Designing a nanobody against integration host factor subunit alpha

Our target is integration host factor subunit alpha: MALTKAEMSEYLFDKLGLSKRDAKELVELFFEEIRRALENGEQVKLSGFGNFDLRDKNQRPGRNPKTGEDIPITARRVVTFRPGQKLKSRVENASPKDE

Our starting nanobody, numbered sequentially along its chain, is: QVQLVESGGGLVQAGDSLRLACAASGINLRFYVVGWFRQAPGKEREYIARIDGLPGTTYYADSVKGRYTISRDNAKNTAYLQMNSLKPEDTANYYCAAKLLLFVLLGIDGPQYWGQGTQVTVSS

Every structure and outcome here is a computed prediction, and none has been checked by experiment.

We begin with L106N, in CDR3, and predicted affinity falls sharply. Leu106 only grazes the target's Phe30, yet with asparagine there the nanobody cannot be placed reliably on the target. So faint a contact hardly explains the loss; perhaps the leucine helps hold the loop in shape. The starting design remains our baseline.

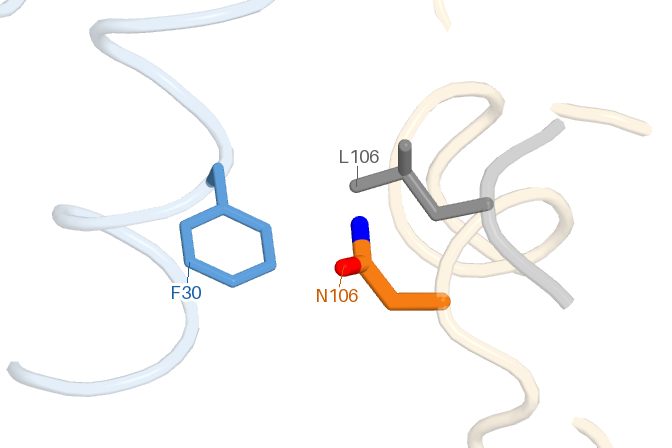
L106N laid onto the baseline's pose near target Phe30, with the old side chain gray, the new one orange and the target blue. Only one of the repeated predictions is pictured each time, with dashes for its possible hydrogen bonds; the discussion ignores those that don't recur across predictions.

Next is F31V/L102G, in CDR1 and CDR3, which scores far below the baseline. Phe31 lies against the target's Asp22, Glu25, Leu26 and Leu29, along one helix, while Leu102 meets its Leu12, Leu26 and Phe30. Valine shortens one side chain, glycine removes the other, and no convincing complex emerges. Lost hydrophobic packing is the likely cause, though we cannot divide the blame.

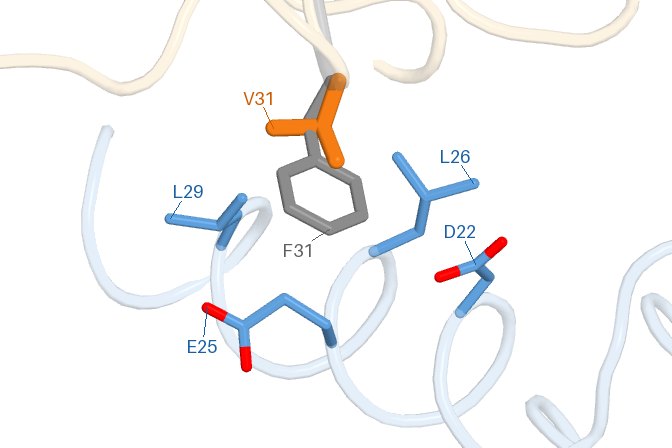
F31V laid onto the baseline's pose, with target Asp22, Glu25, Leu26 and Leu29.

With Y32K/Y113R, again in CDR1 and CDR3, predicted affinity decreases steeply. Both tyrosines rest against the target's Glu33 and hydrogen-bond to it. You might expect positive charges to suit a glutamate, but the mutant has no dependable binding pose. Flexible, charged chains seem a poor substitute for this pair of rings.

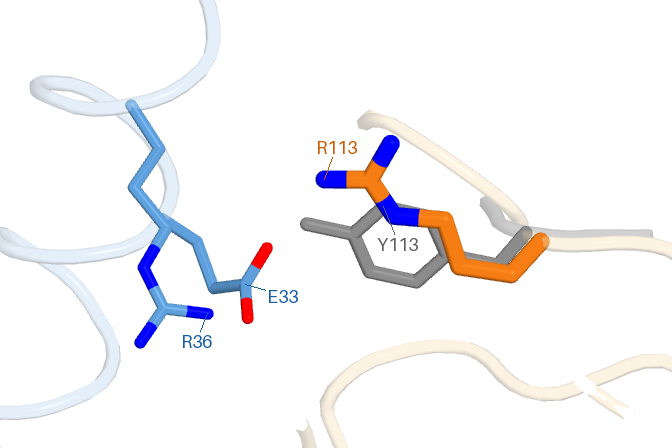
Y113R beside target Glu33 and Arg36.

The CDR3 mutant L101E/L106P ranks lower. In the baseline, Leu101 brushes the target's Leu26 and Leu106 its Phe30; after the change, the placement is too uncertain to read contacts. A charge near hydrophobic surface could be costly, and so could a proline that restricts the loop's backbone.

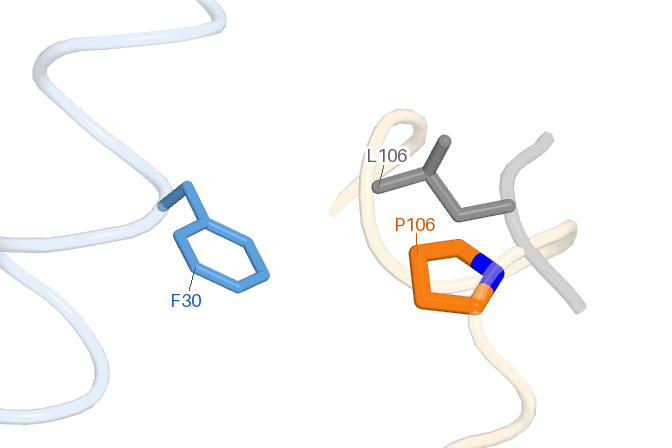
L106P superimposed on the baseline's pose, near target Phe30.

Now take Q112A/Y113H, at the end of CDR3. Predicted affinity rises, and this becomes the baseline. Position 112 has no lasting contact as either glutamine or alanine, and His113 keeps the tyrosine's hydrogen bond and packing with the target's Glu33. The smaller ring may fit better, or alanine may suit the loop, but the contacts do not explain the gain.

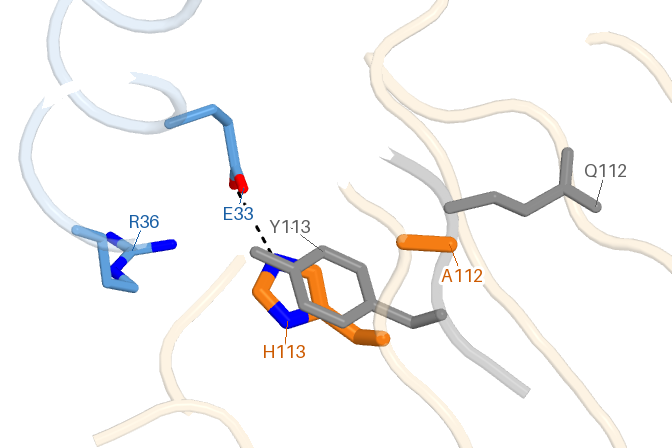
Q112A/Y113H with target Glu33 and Arg36.

L100F, in CDR3, scores below this new baseline. Leu100 sits among the target's Leu26, Leu29, Phe30 and Glu33, and phenylalanine touches those same residues. Because this mutation stands alone, the loss belongs to position 100. The likely problem is shape, with a broad, flat ring fitting less comfortably than a branched chain.

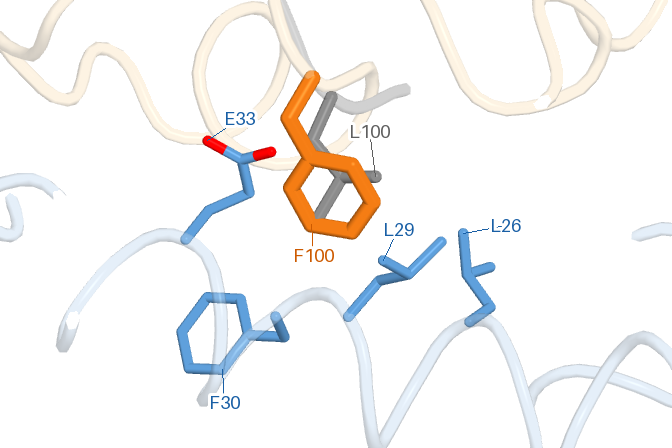
L100F among target Leu26, Leu29, Phe30 and Glu33.

G26D/G107D leaves predicted affinity about where it was. In CDR1, position 26 goes from a glancing contact with the target's Arg36 to a backbone hydrogen bond with it. In CDR3, Asp107 just reaches the target's Ser47, where glycine had no stable partner. These peripheral additions bring no net benefit, and we keep neither.

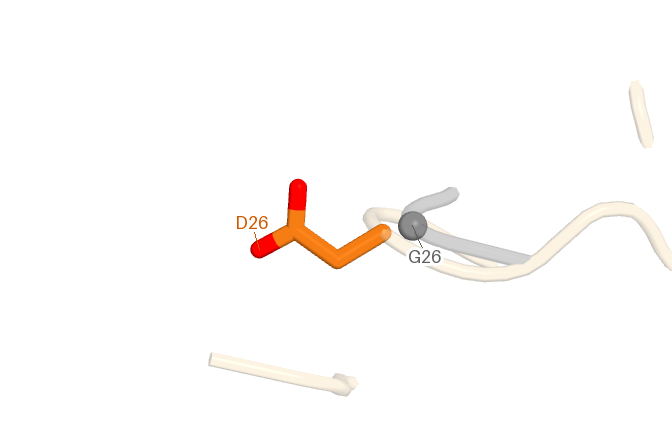
G26D, with no target residue near enough to be drawn.

For L100N/H113Y, predicted affinity decreases. Asn100 only skims the target's Leu26, Leu29, Phe30 and Glu33, where leucine fitted closely. The restored Tyr113 hydrogen-bonds to both Glu33 and Arg36 of the target. Elsewhere, the binder's Tyr32 and Leu101 gain packing on target Leu29 and Leu26 respectively, while its framework Val2 leaves target Arg36. A polar amide probably suits this largely hydrophobic patch poorly, though undoing His113 may also contribute.

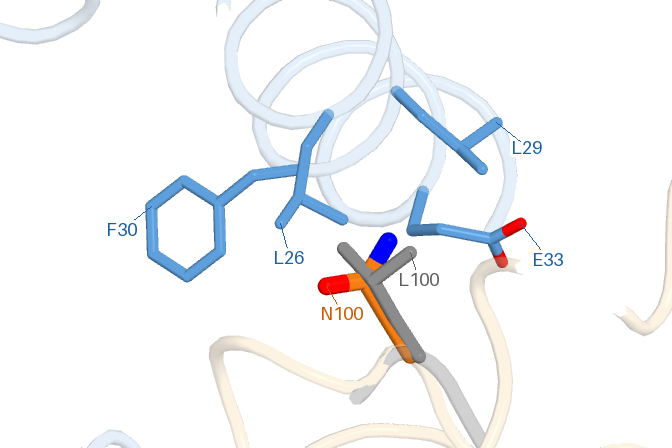
L100N among target Leu26, Leu29, Phe30 and Glu33.

Y32I/L105I ranks lower than the baseline. Ile32 loses the tyrosine's hydrogen bond and packing with the target's Glu33, and binder Val2 again leaves target Arg36. Meanwhile Ile105, in CDR3, settles against the target's Leu16, which leucine only grazed, and the binder's Ile27 and Ile108 pick up target Leu29 and Phe30 respectively. The added packing apparently cannot make up for what is lost.

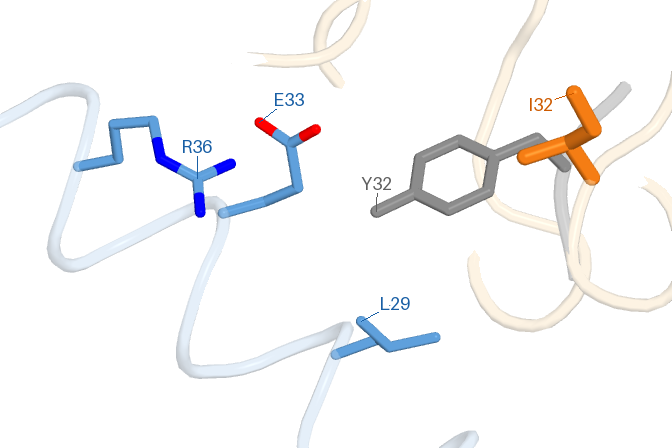
Y32I with target Leu29, Glu33 and Arg36.

What about Y32F/G110S? Predicted affinity falls a long way, and the complex is no longer well defined. Phenylalanine keeps the ring but lacks the hydroxyl that tyrosine can offer the target's Glu33. That is a tempting explanation, but Gly110, although it has no regular target contact, may allow a CDR3 backbone shape that serine resists.

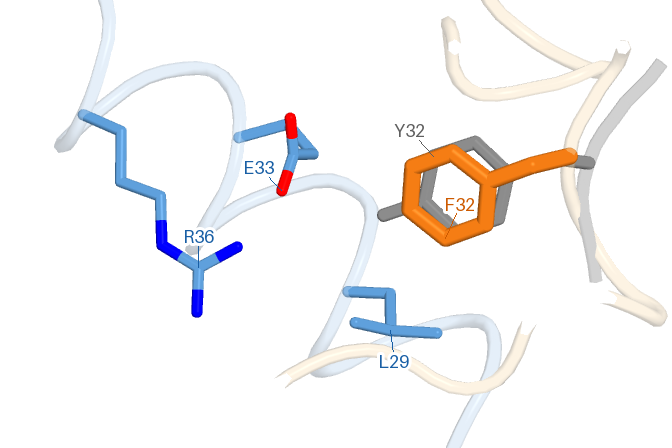
Y32F with target Leu29, Glu33 and Arg36.

F103I, in CDR3, scores about level with the baseline and is not carried forward. Phe103 covers the target's Phe30, Glu33 and Ile34, whereas isoleucine keeps only Phe30. However, binder Leu101 now presses on target Leu26, and binder Ile108 on target Phe30. A smaller hydrophobic residue seems tolerable here, perhaps because its neighbours compensate.

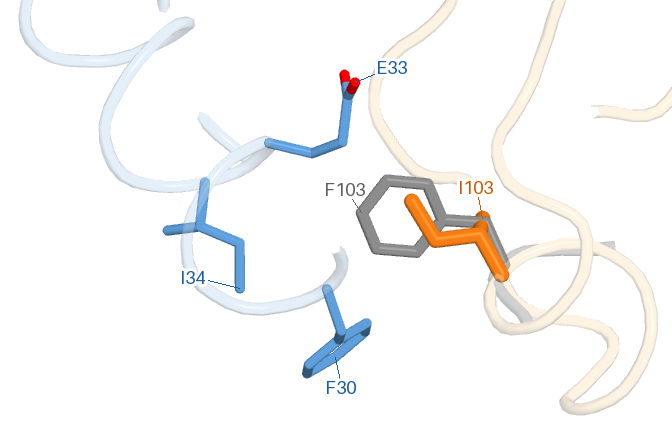
F103I beside target Phe30, Glu33 and Ile34.

L102S/F103E ranks far lower. Both original side chains lie against the target's Phe30, with Phe103 also reaching its Glu33 and Ile34, and the mutant finds no trustworthy pose. We have probably stripped the cover from a hydrophobic patch, and may also have put a negative charge next to the target's own glutamate.

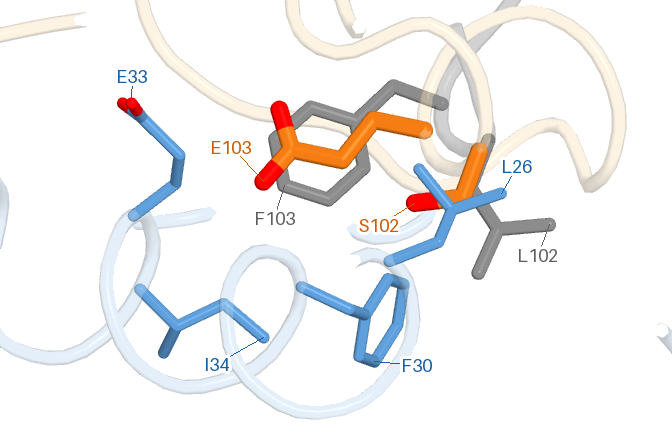
L102S/F103E laid onto the baseline's pose, with target Leu26, Phe30, Glu33 and Ile34.

At the same positions, L102Y/F103Y scores below the baseline. Tyr102 extends beyond the target's Phe30 to its Met8, Leu12, Leu26 and Val27, while Tyr103 retains only Phe30. The binder's Leu101 and Leu105 gain target Leu26 and Leu16 respectively, and its Pro111 loses target Ala37. Touching more residues need not mean fitting better: the extra bulk may shift the loop, and hydroxyls can be costly to bury.

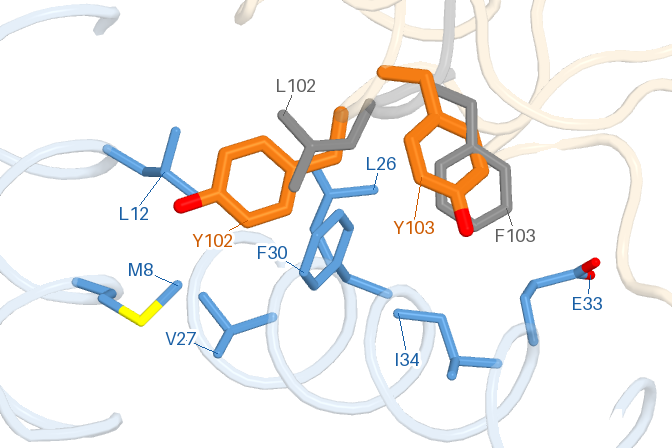
L102Y/F103Y with target Met8, Leu12, Leu26, Val27, Phe30, Glu33 and Ile34.

Further along CDR3 comes I108V/P111L, and predicted affinity increases. Val108 keeps the isoleucine's contact with the target's Leu46. Where Pro111 rested on Ala37 in the target's helix, Leu111 lies against Val44, on the same strand as Leu46. Leucine may reach that hydrophobic strand better, or free the backbone, though the two mutations are not separated here. Both join the baseline.

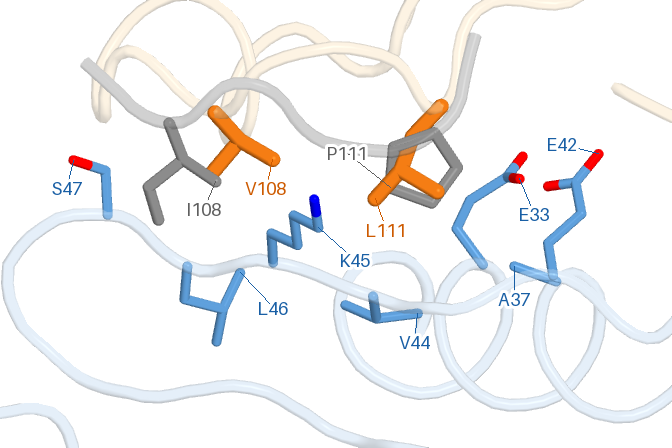
I108V/P111L with target residues including Ala37, Val44 and Leu46.

With V108A, predicted affinity falls. Valine sits firmly on the target's Leu46, but alanine makes only light contact with Lys45 and Leu46 on that strand. Binder Leu102 gains target Leu26, which does not rescue the mutant. Position 108 appears to need more than a methyl group to span the gap.

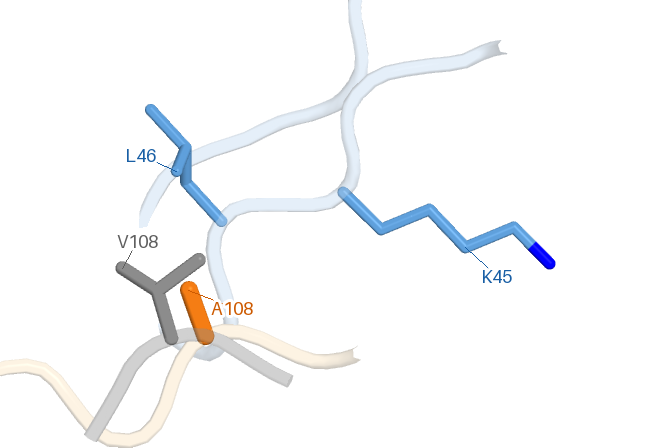
V108A beside target Lys45 and Leu46.

The mutant L111P/A112E ranks lower. The returning proline touches the target's Val44, as leucine does, and its Ala37 too, while position 112 still has no consistent partner. Lost contacts therefore do not explain this result. Proline's rigidity or the added negative charge could be responsible, and we stay with Leu111 and Ala112.

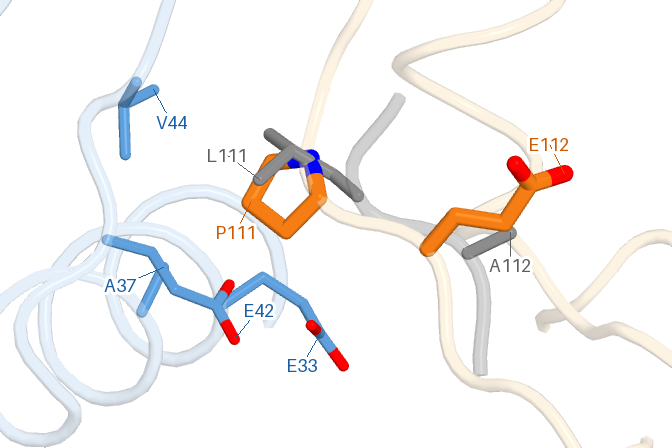
L111P/A112E with target Glu33, Ala37, Glu42 and Val44.

Turning to CDR2, P55L scores above the baseline and takes its place. Neither proline nor leucine at position 55 holds a contact with the target, but the neighbouring Leu54 gains packing against the target's Leu26. The benefit looks indirect: removing proline may let the loop settle closer to the helix.

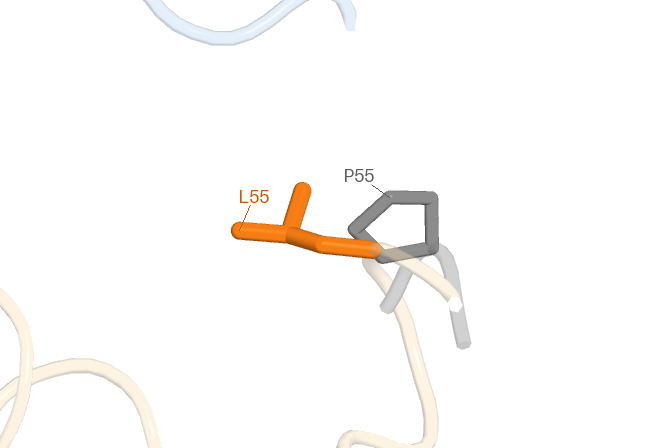
P55L, with no target residue close enough to be shown.

G26L, in CDR1, leaves predicted affinity essentially unchanged. Leucine, like glycine, only brushes the target's Arg36. The added hydrophobic bulk seems to find little to cover at this edge of the interface, so the baseline keeps its glycine.

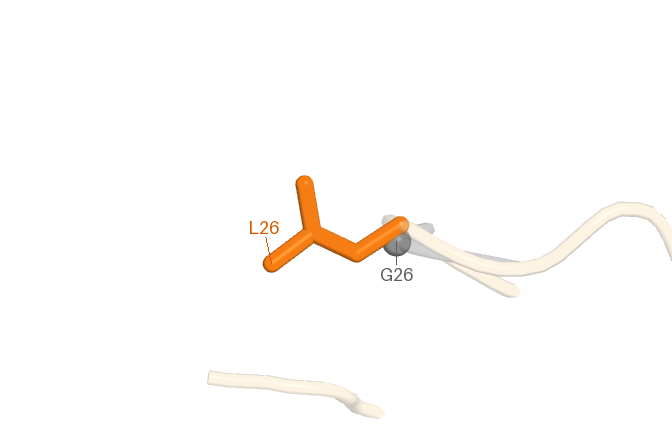
G26L on the binder, with no target residue within drawing range.

For Y32A/L54F, predicted affinity decreases greatly. Alanine removes the ring and hydroxyl that face the target's Glu33, phenylalanine enlarges a CDR2 side chain lying against the target's Leu18 and Leu26, and no credible pose results. Either could hurt. Every mutant that replaces Tyr32 ranks lower, which points toward that residue, but each also carries a second mutation.

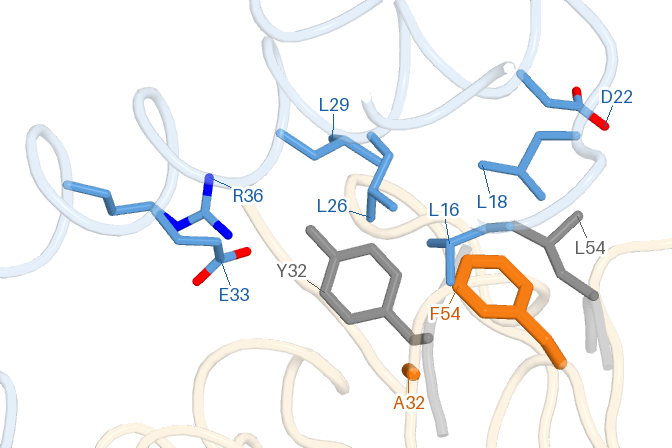
Y32A/L54F with target residues including Leu18, Leu26 and Glu33.

The best design overall therefore carries P55L/I108V/P111L/Q112A/Y113H. It scores far above the starting nanobody, although its interface is predicted with only moderate confidence.

Here is its sequence: QVQLVESGGGLVQAGDSLRLACAASGINLRFYVVGWFRQAPGKEREYIARIDGLLGTTYYADSVKGRYTISRDNAKNTAYLQMNSLKPEDTANYYCAAKLLLFVLLGVDGLAHWGQGTQVTVSS

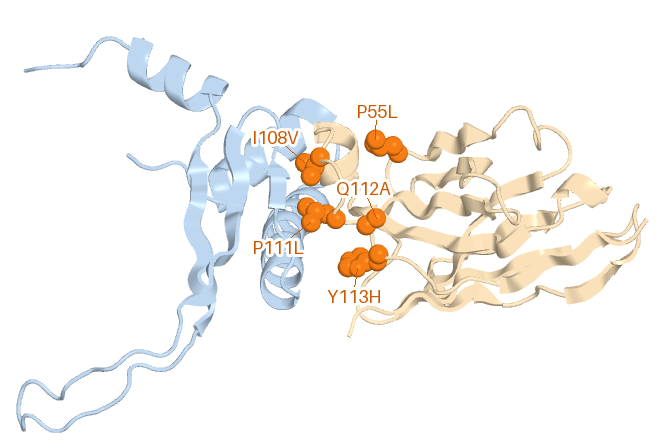
The whole final complex, with the target pale blue, the binder pale orange and the side chains that differ from the start as orange spheres.

So what does this target want from a binder? The predictions favor well-fitted hydrophobic cover over its helical face at Leu26, Leu29 and Phe30, supplied by the binder's Phe31, Leu54, Leu100, Leu101, Leu102 and Phe103. Leucine is preferred to phenylalanine at position 100, while 103 accepts either phenylalanine or isoleucine. Around that patch, they favor hydrogen-bonding rings, Tyr32 and His113, against the target's Glu33. The binder's Arg30 forms a salt bridge with target Asp22, and its Val2 leans on target Arg36, though neither is varied here.

On the target's strand, the predictions favor aliphatic side chains long enough to reach, with binder Val108 on Leu46 and binder Leu111 on Val44. They also prefer leucine to proline at binder position 55, and to asparagine at 106, even though those positions have little or no direct contact. What they disfavor, with the caution that much of the evidence comes from paired mutations, is putting polar or charged residues on the hydrophobic patch, cutting its covering side chains down to stubs, crowding it with larger rings, or giving up Tyr32.